# A nanobody against a hydrophobic patch with a basic rim

The target, a transcriptional regulator from Fusobacterium, poses a problem of mixed chemistry. Its largely helical site places hydrophobic side chains beside lysines, arginines and a glutamine, so a binder that covers the nonpolar surface must also accommodate groups that are costly to strip of water.

Target sequence: MEQIILKNQTSILTAEEVASICKVKIGKAYQIIRVLNKELEKKGFLTLRGRVNREYLLERLGLKESA

Starting nanobody, 126 residues: AVQLQASGGGFVQPGGSLRLSCAASGFTSPIFTDGWFRQAPGKEREFVSAIDAFIRTTYYADSVKGRFTISRDNSKNTVYLQMNSLRAEDTATYYCARVEDGDEDTVGRPEEYSVWGQGTQVTVSS

All structures and effects on binding described here are computed, and none has been measured. Residues are numbered sequentially along each chain, without an antibody numbering scheme. Each candidate is made from the template, meaning the best design so far, and is compared with it.

In the starting model, the binder's CDR1 and CDR2 loops place I31, F54 and I55 against the nonpolar surface. CDR2 and CDR3 supply polar partners for target K25, K28, Q31 and R34.

## The helical face and its charged neighbors

The mutation I55S is predicted to weaken affinity greatly. In the template, binder I55 lies against target Q31, I32 and V35, whereas the serine variant has no reliably modeled position on the target. A small hydroxyl side chain probably leaves too much of this helical face uncovered. The starting design remains the template.

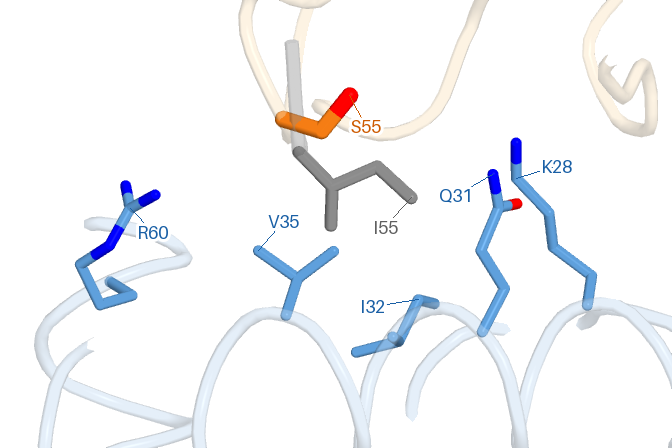
I55S beside target Q31, I32 and V35, with the old side chain in gray, the new one in orange and target residues in blue. These views use one predicted model apiece and draw its polar contacts as dashes; a bond that most other predictions lack is treated as absent in the text.

One would expect E104D+G108P to bind more weakly than the template. Binder E104 forms a salt bridge with target R34, while binder G108 has no lasting contact. Aspartate keeps the charge but shortens its reach, and proline restricts the backbone. Either could be responsible, and the variant's placement is too uncertain to tell.

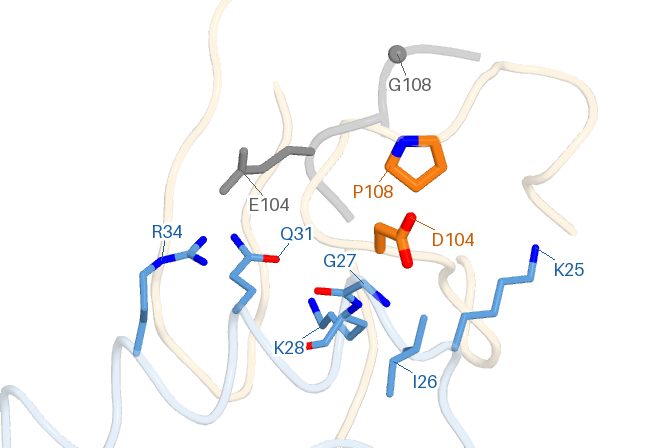
E104D+G108P laid onto the template's pose, near target K28, Q31 and R34.

With D52F+E104S, predicted binding weakens. Binder D52 and E104 give up their salt bridges to target K28 and R34. The new phenylalanine rests against target K28 and I32, while the serine only grazes that lysine. The binder shifts, and its D103 gains a salt bridge to target K25, but its Y59 and D101 lose their hydrogen bonds. The new contacts apparently fail to repay the polar ones lost.

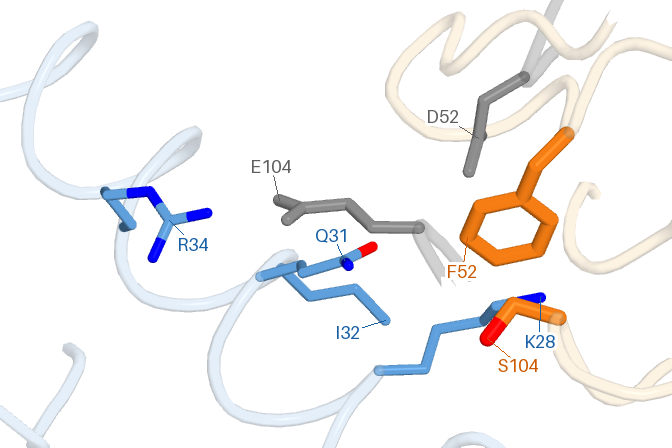
D52F+E104S with target K28, Q31, I32 and R34.

## Around the CDR1 contact

The I31T+G102K candidate is expected to bind far less avidly than the template. Binder I31 ordinarily touches target C22 and L61, and the backbone of binder G102 hydrogen-bonds to target K28. No dependable complex emerges for the variant. Threonine brings polarity to a nonpolar contact and lysine brings positive charge near a target lysine, but their effects cannot be separated.

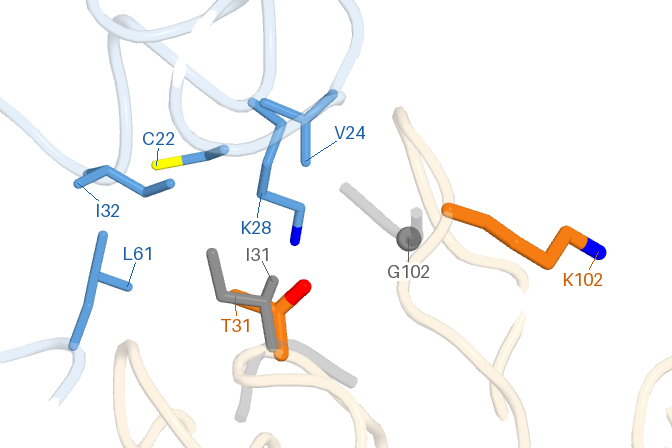
I31T+G102K near target C22, K28 and L61.

When the binder is modified by I31L alone, its predicted affinity falls. Leucine still meets target C22 and L61, but other contacts change. Binder F54 trades target L57 for L36 and loses its backbone hydrogen bond to target R60, and binder Y59 loses its bond to target Q31. This suggests that side-chain branching in CDR1 influences how CDR2 sits.

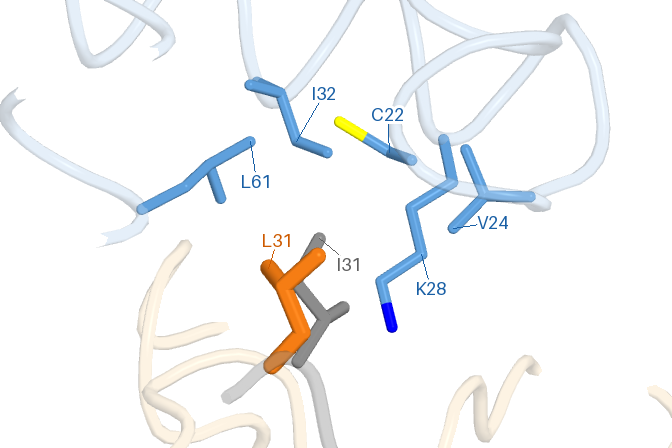
I31L beside target C22, V24 and L61.

## The CDR2 and CDR3 contacts

With I55T+E104S, the computed affinity falls. Threonine retains contact with target Q31 and V35 but no longer reaches I32, and serine gives up the salt bridge to target R34. Binder F54 gains contact with target L36, while binder R56 comes close to the like charge of target R60. The loss is smaller than with I55S, perhaps because threonine preserves some of isoleucine's shape.

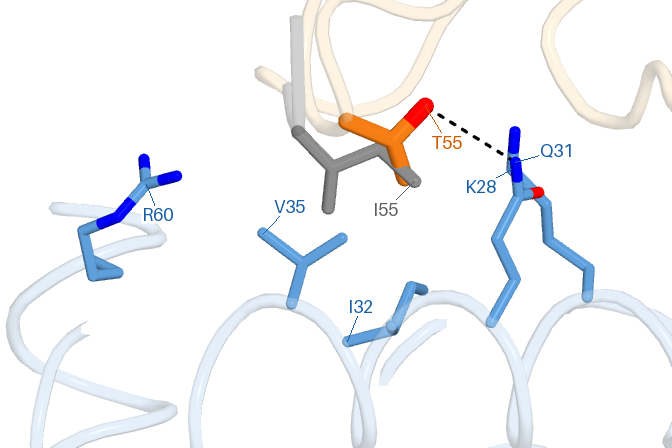
I55T against target Q31, I32 and V35.

The single mutation D101Y is predicted to weaken affinity sharply. Binder D101 lies along target V24 and K25 and hydrogen-bonds to the backbone of the latter. The tyrosine variant cannot be placed with confidence. A compact carboxylate plausibly suits this lysine-bearing loop better than a large neutral ring does.

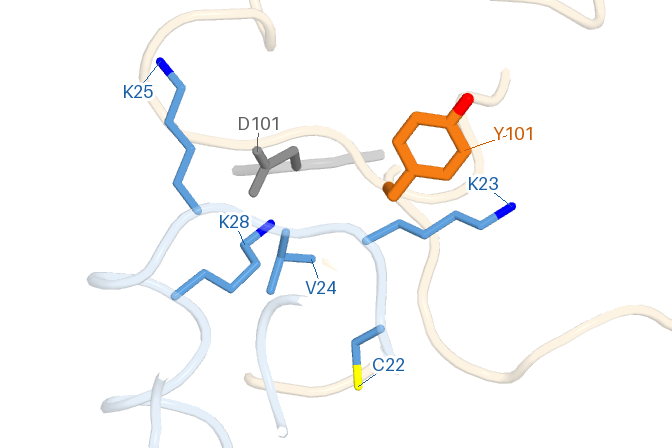
D101Y beside target K23, V24 and K25.

One would expect Y59F to bind more weakly than the template. Removing the hydroxyl eliminates the hydrogen bond to target Q31, and the remaining ring makes no persistent contact. Binder D101 also loses its bond to the backbone of target K25. The tyrosine's value here seems to lie in its polar tip.

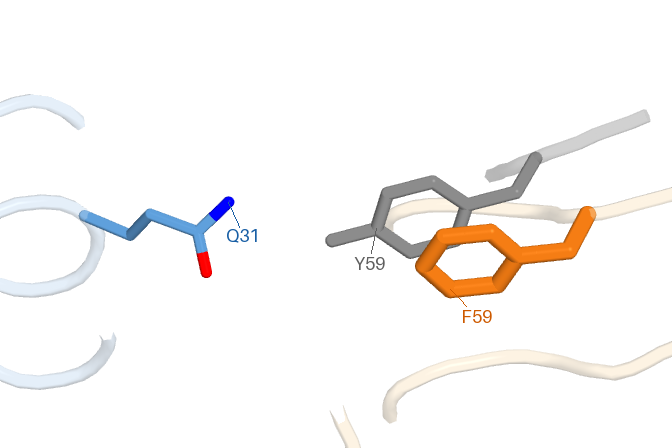
Y59F with target Q31.

With P30I+F54P, modeled binding weakens greatly. Binder P30 only brushes target L61, but binder F54 nestles among target I32, L57, R60 and L61 and makes a backbone hydrogen bond to that arginine. The variant finds no convincing pose. Losing the ring and constraining the backbone is a plausible cause, although P30I may contribute.

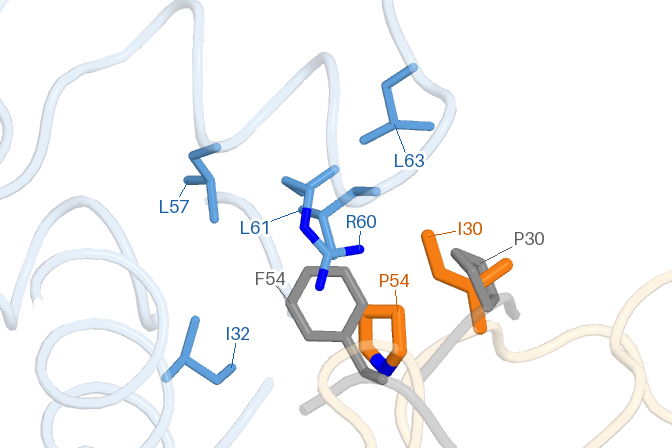
P30I+F54P near target I32, L57, R60 and L61.

The F54W+D101V candidate is predicted to bind much less avidly than the template, and its geometry on the target is unresolved. Tryptophan may crowd the space between target I32 and L61, while valine's side chain cannot replace the hydrogen bond to target K25. Because changing binder D101 alone can be very costly, this result does not establish whether the larger ring is tolerated.

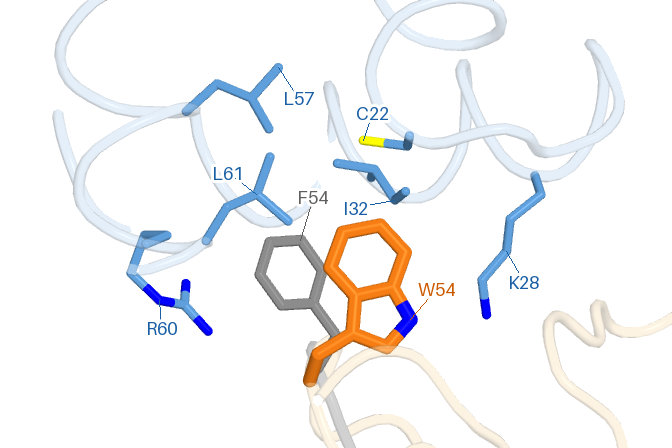
F54W laid onto the template's pose, among target I32, L57, R60 and L61.

## The helical face and the margins of the interface

When the binder is modified by T33V+T57I, its predicted affinity rises. Binder T57 only skims target Q31 and V35, whereas isoleucine packs against both. Binder position 33 remains in marginal contact with target K28 as either threonine or valine. The added nonpolar coverage of the helix is a reasonable explanation, but neither mutation is tested alone. Both are carried forward in the new template.

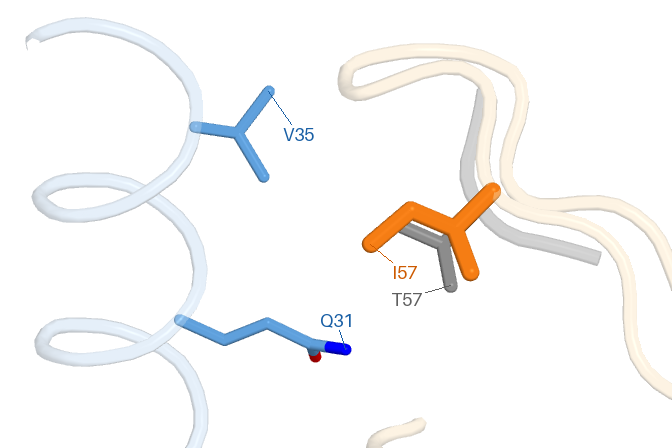
T57I beside target Q31 and V35.

With I55M+G102H, the computed affinity falls steeply. Methionine keeps isoleucine's contacts with target Q31, I32 and V35, but histidine exchanges glycine's backbone hydrogen bond to target K28 for glancing contact with K28 and Q31. Binder I57 also leaves target V35, and binder Y59 loses its bond to target Q31. Either the longer methionine or the added bulk in CDR3 could disturb the fit.

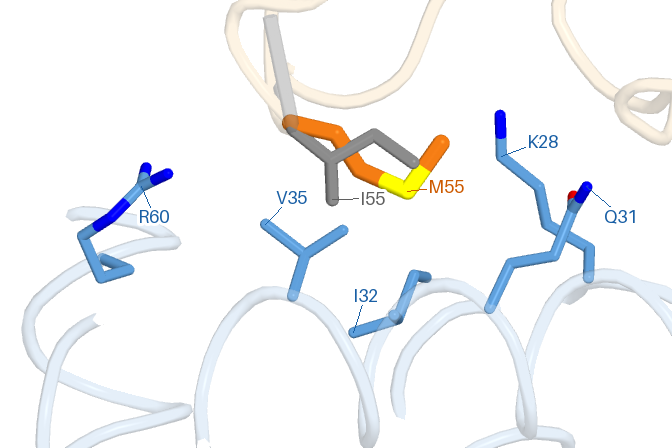
I55M against target Q31, I32 and V35.

The pair P30G+R56G is predicted to weaken affinity greatly. In this template, binder P30 rests on target L61 and binder R56 lies near target R60. Neither glycine holds a contact, and binder I57 and Y59 lose their respective interactions with target V35 and Q31. Any relief of charge repulsion appears to be outweighed, perhaps by lost packing and more flexible loops.

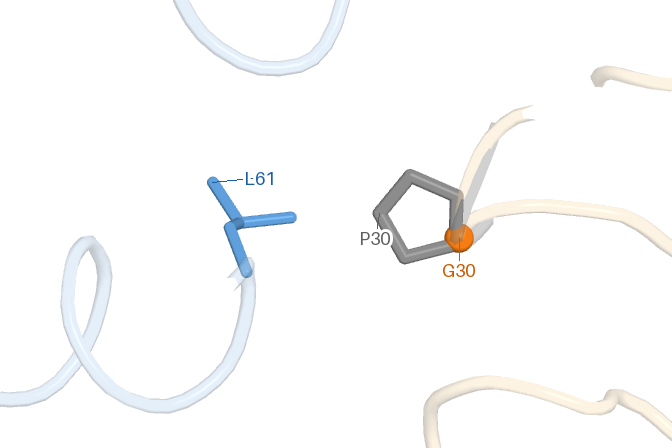
P30G with target L61.

## The hydrophobic center and the adjoining lysine

One would expect I31W+F54D to bind far more weakly than the template. The original side chains both meet target L61 and together reach target C22 and I32. The variant yields no trustworthy arrangement. Tryptophan may be too large for its place, and aspartate would put a charge against hydrocarbon, but the blame cannot be apportioned.

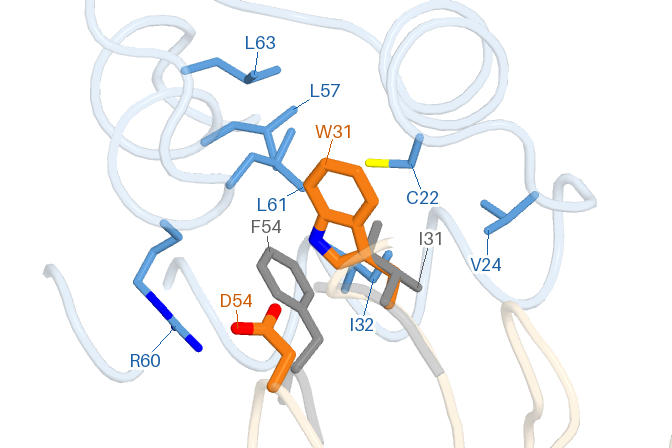
I31W+F54D laid onto the template's pose, near target C22, I32, R60 and L61.

With I55L, predicted binding improves. Leucine touches target Q31, I32 and V35 just as isoleucine does, so the contacts alone do not explain the gain. Moving the branch one carbon farther from the backbone may let the same nonpolar volume fit the helix more comfortably. I55L joins T33V+T57I in the template.

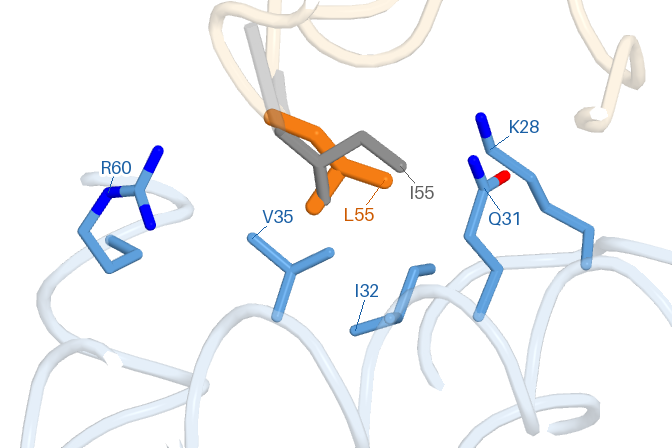
I55L against target Q31, I32 and V35.

The F54I+E104H candidate is expected to bind far less avidly than this template. It replaces both the ring that lies against target I32, R60 and L61 and the carboxylate paired with target R34, and no reliable pose results. Isoleucine lacks the ring's broad face and histidine lacks the negative charge, so both changes may matter.

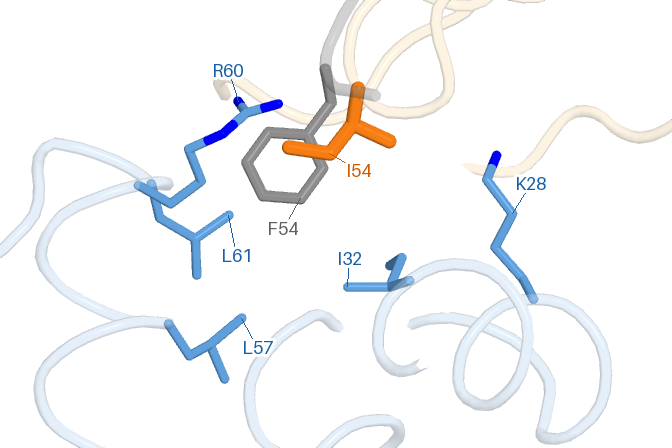
F54I among target I32, R60 and L61.

When the binder is modified by D52W+G102Q, its predicted affinity falls sharply. Both original residues engage target K28, the aspartate through a salt bridge and the glycine through its backbone. The variant's contacts cannot be assigned with confidence. Removing the countercharge while adding bulk probably leaves this lysine poorly accommodated.

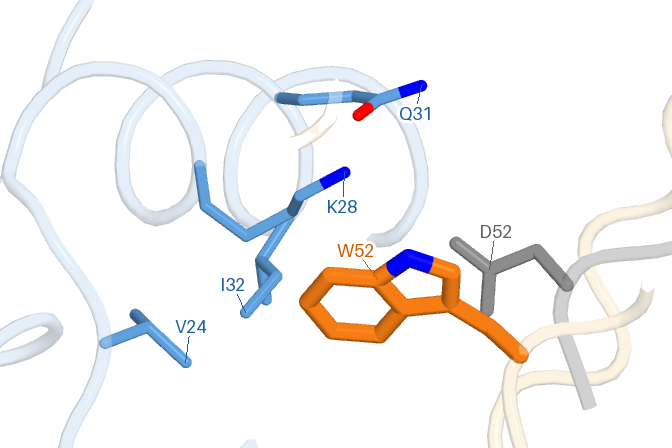
D52W beside target K28, Q31 and I32.

## The whole interface

The best design is T33V+I55L+T57I, which is predicted to bind far better than the starting nanobody and has a confidently modeled interface.

Final sequence: AVQLQASGGGFVQPGGSLRLSCAASGFTSPIFVDGWFRQAPGKEREFVSAIDAFLRITYYADSVKGRFTISRDNSKNTVYLQMNSLRAEDTATYYCARVEDGDEDTVGRPEEYSVWGQGTQVTVSS

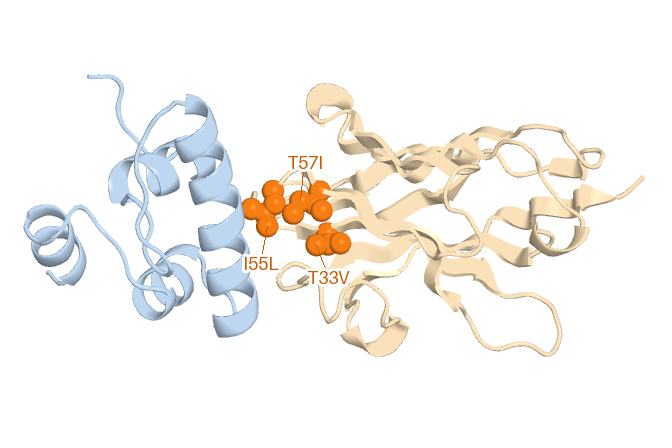
The final complex, with the target in pale blue, the binder in pale orange and the side chains changed by T33V+I55L+T57I as orange spheres.

The predictions favor a closely fitted hydrophobic center. Binder position 31 prefers isoleucine against target C22 and L61, while binder position 55 prefers leucine against target Q31, I32 and V35, so the same exchange of isomers has opposite effects at the two sites. Phenylalanine at binder position 54 covers target I32, R60 and L61, although its replacements are all tested alongside other mutations. Binder I57, favored together with V33, extends the nonpolar contact over target V35.

Around this center, the predictions favor keeping the polar partners: binder D52 and the G102 backbone for target K28, binder E104 for target R34, the hydroxyl of binder Y59 for target Q31, and binder D101 beside target V24. They argue against small polar residues in the hydrophobic center and, on the evidence of paired mutations, against removing the salt bridges, adding bulk at binder position 102 or putting glycines at binder positions 30 and 56.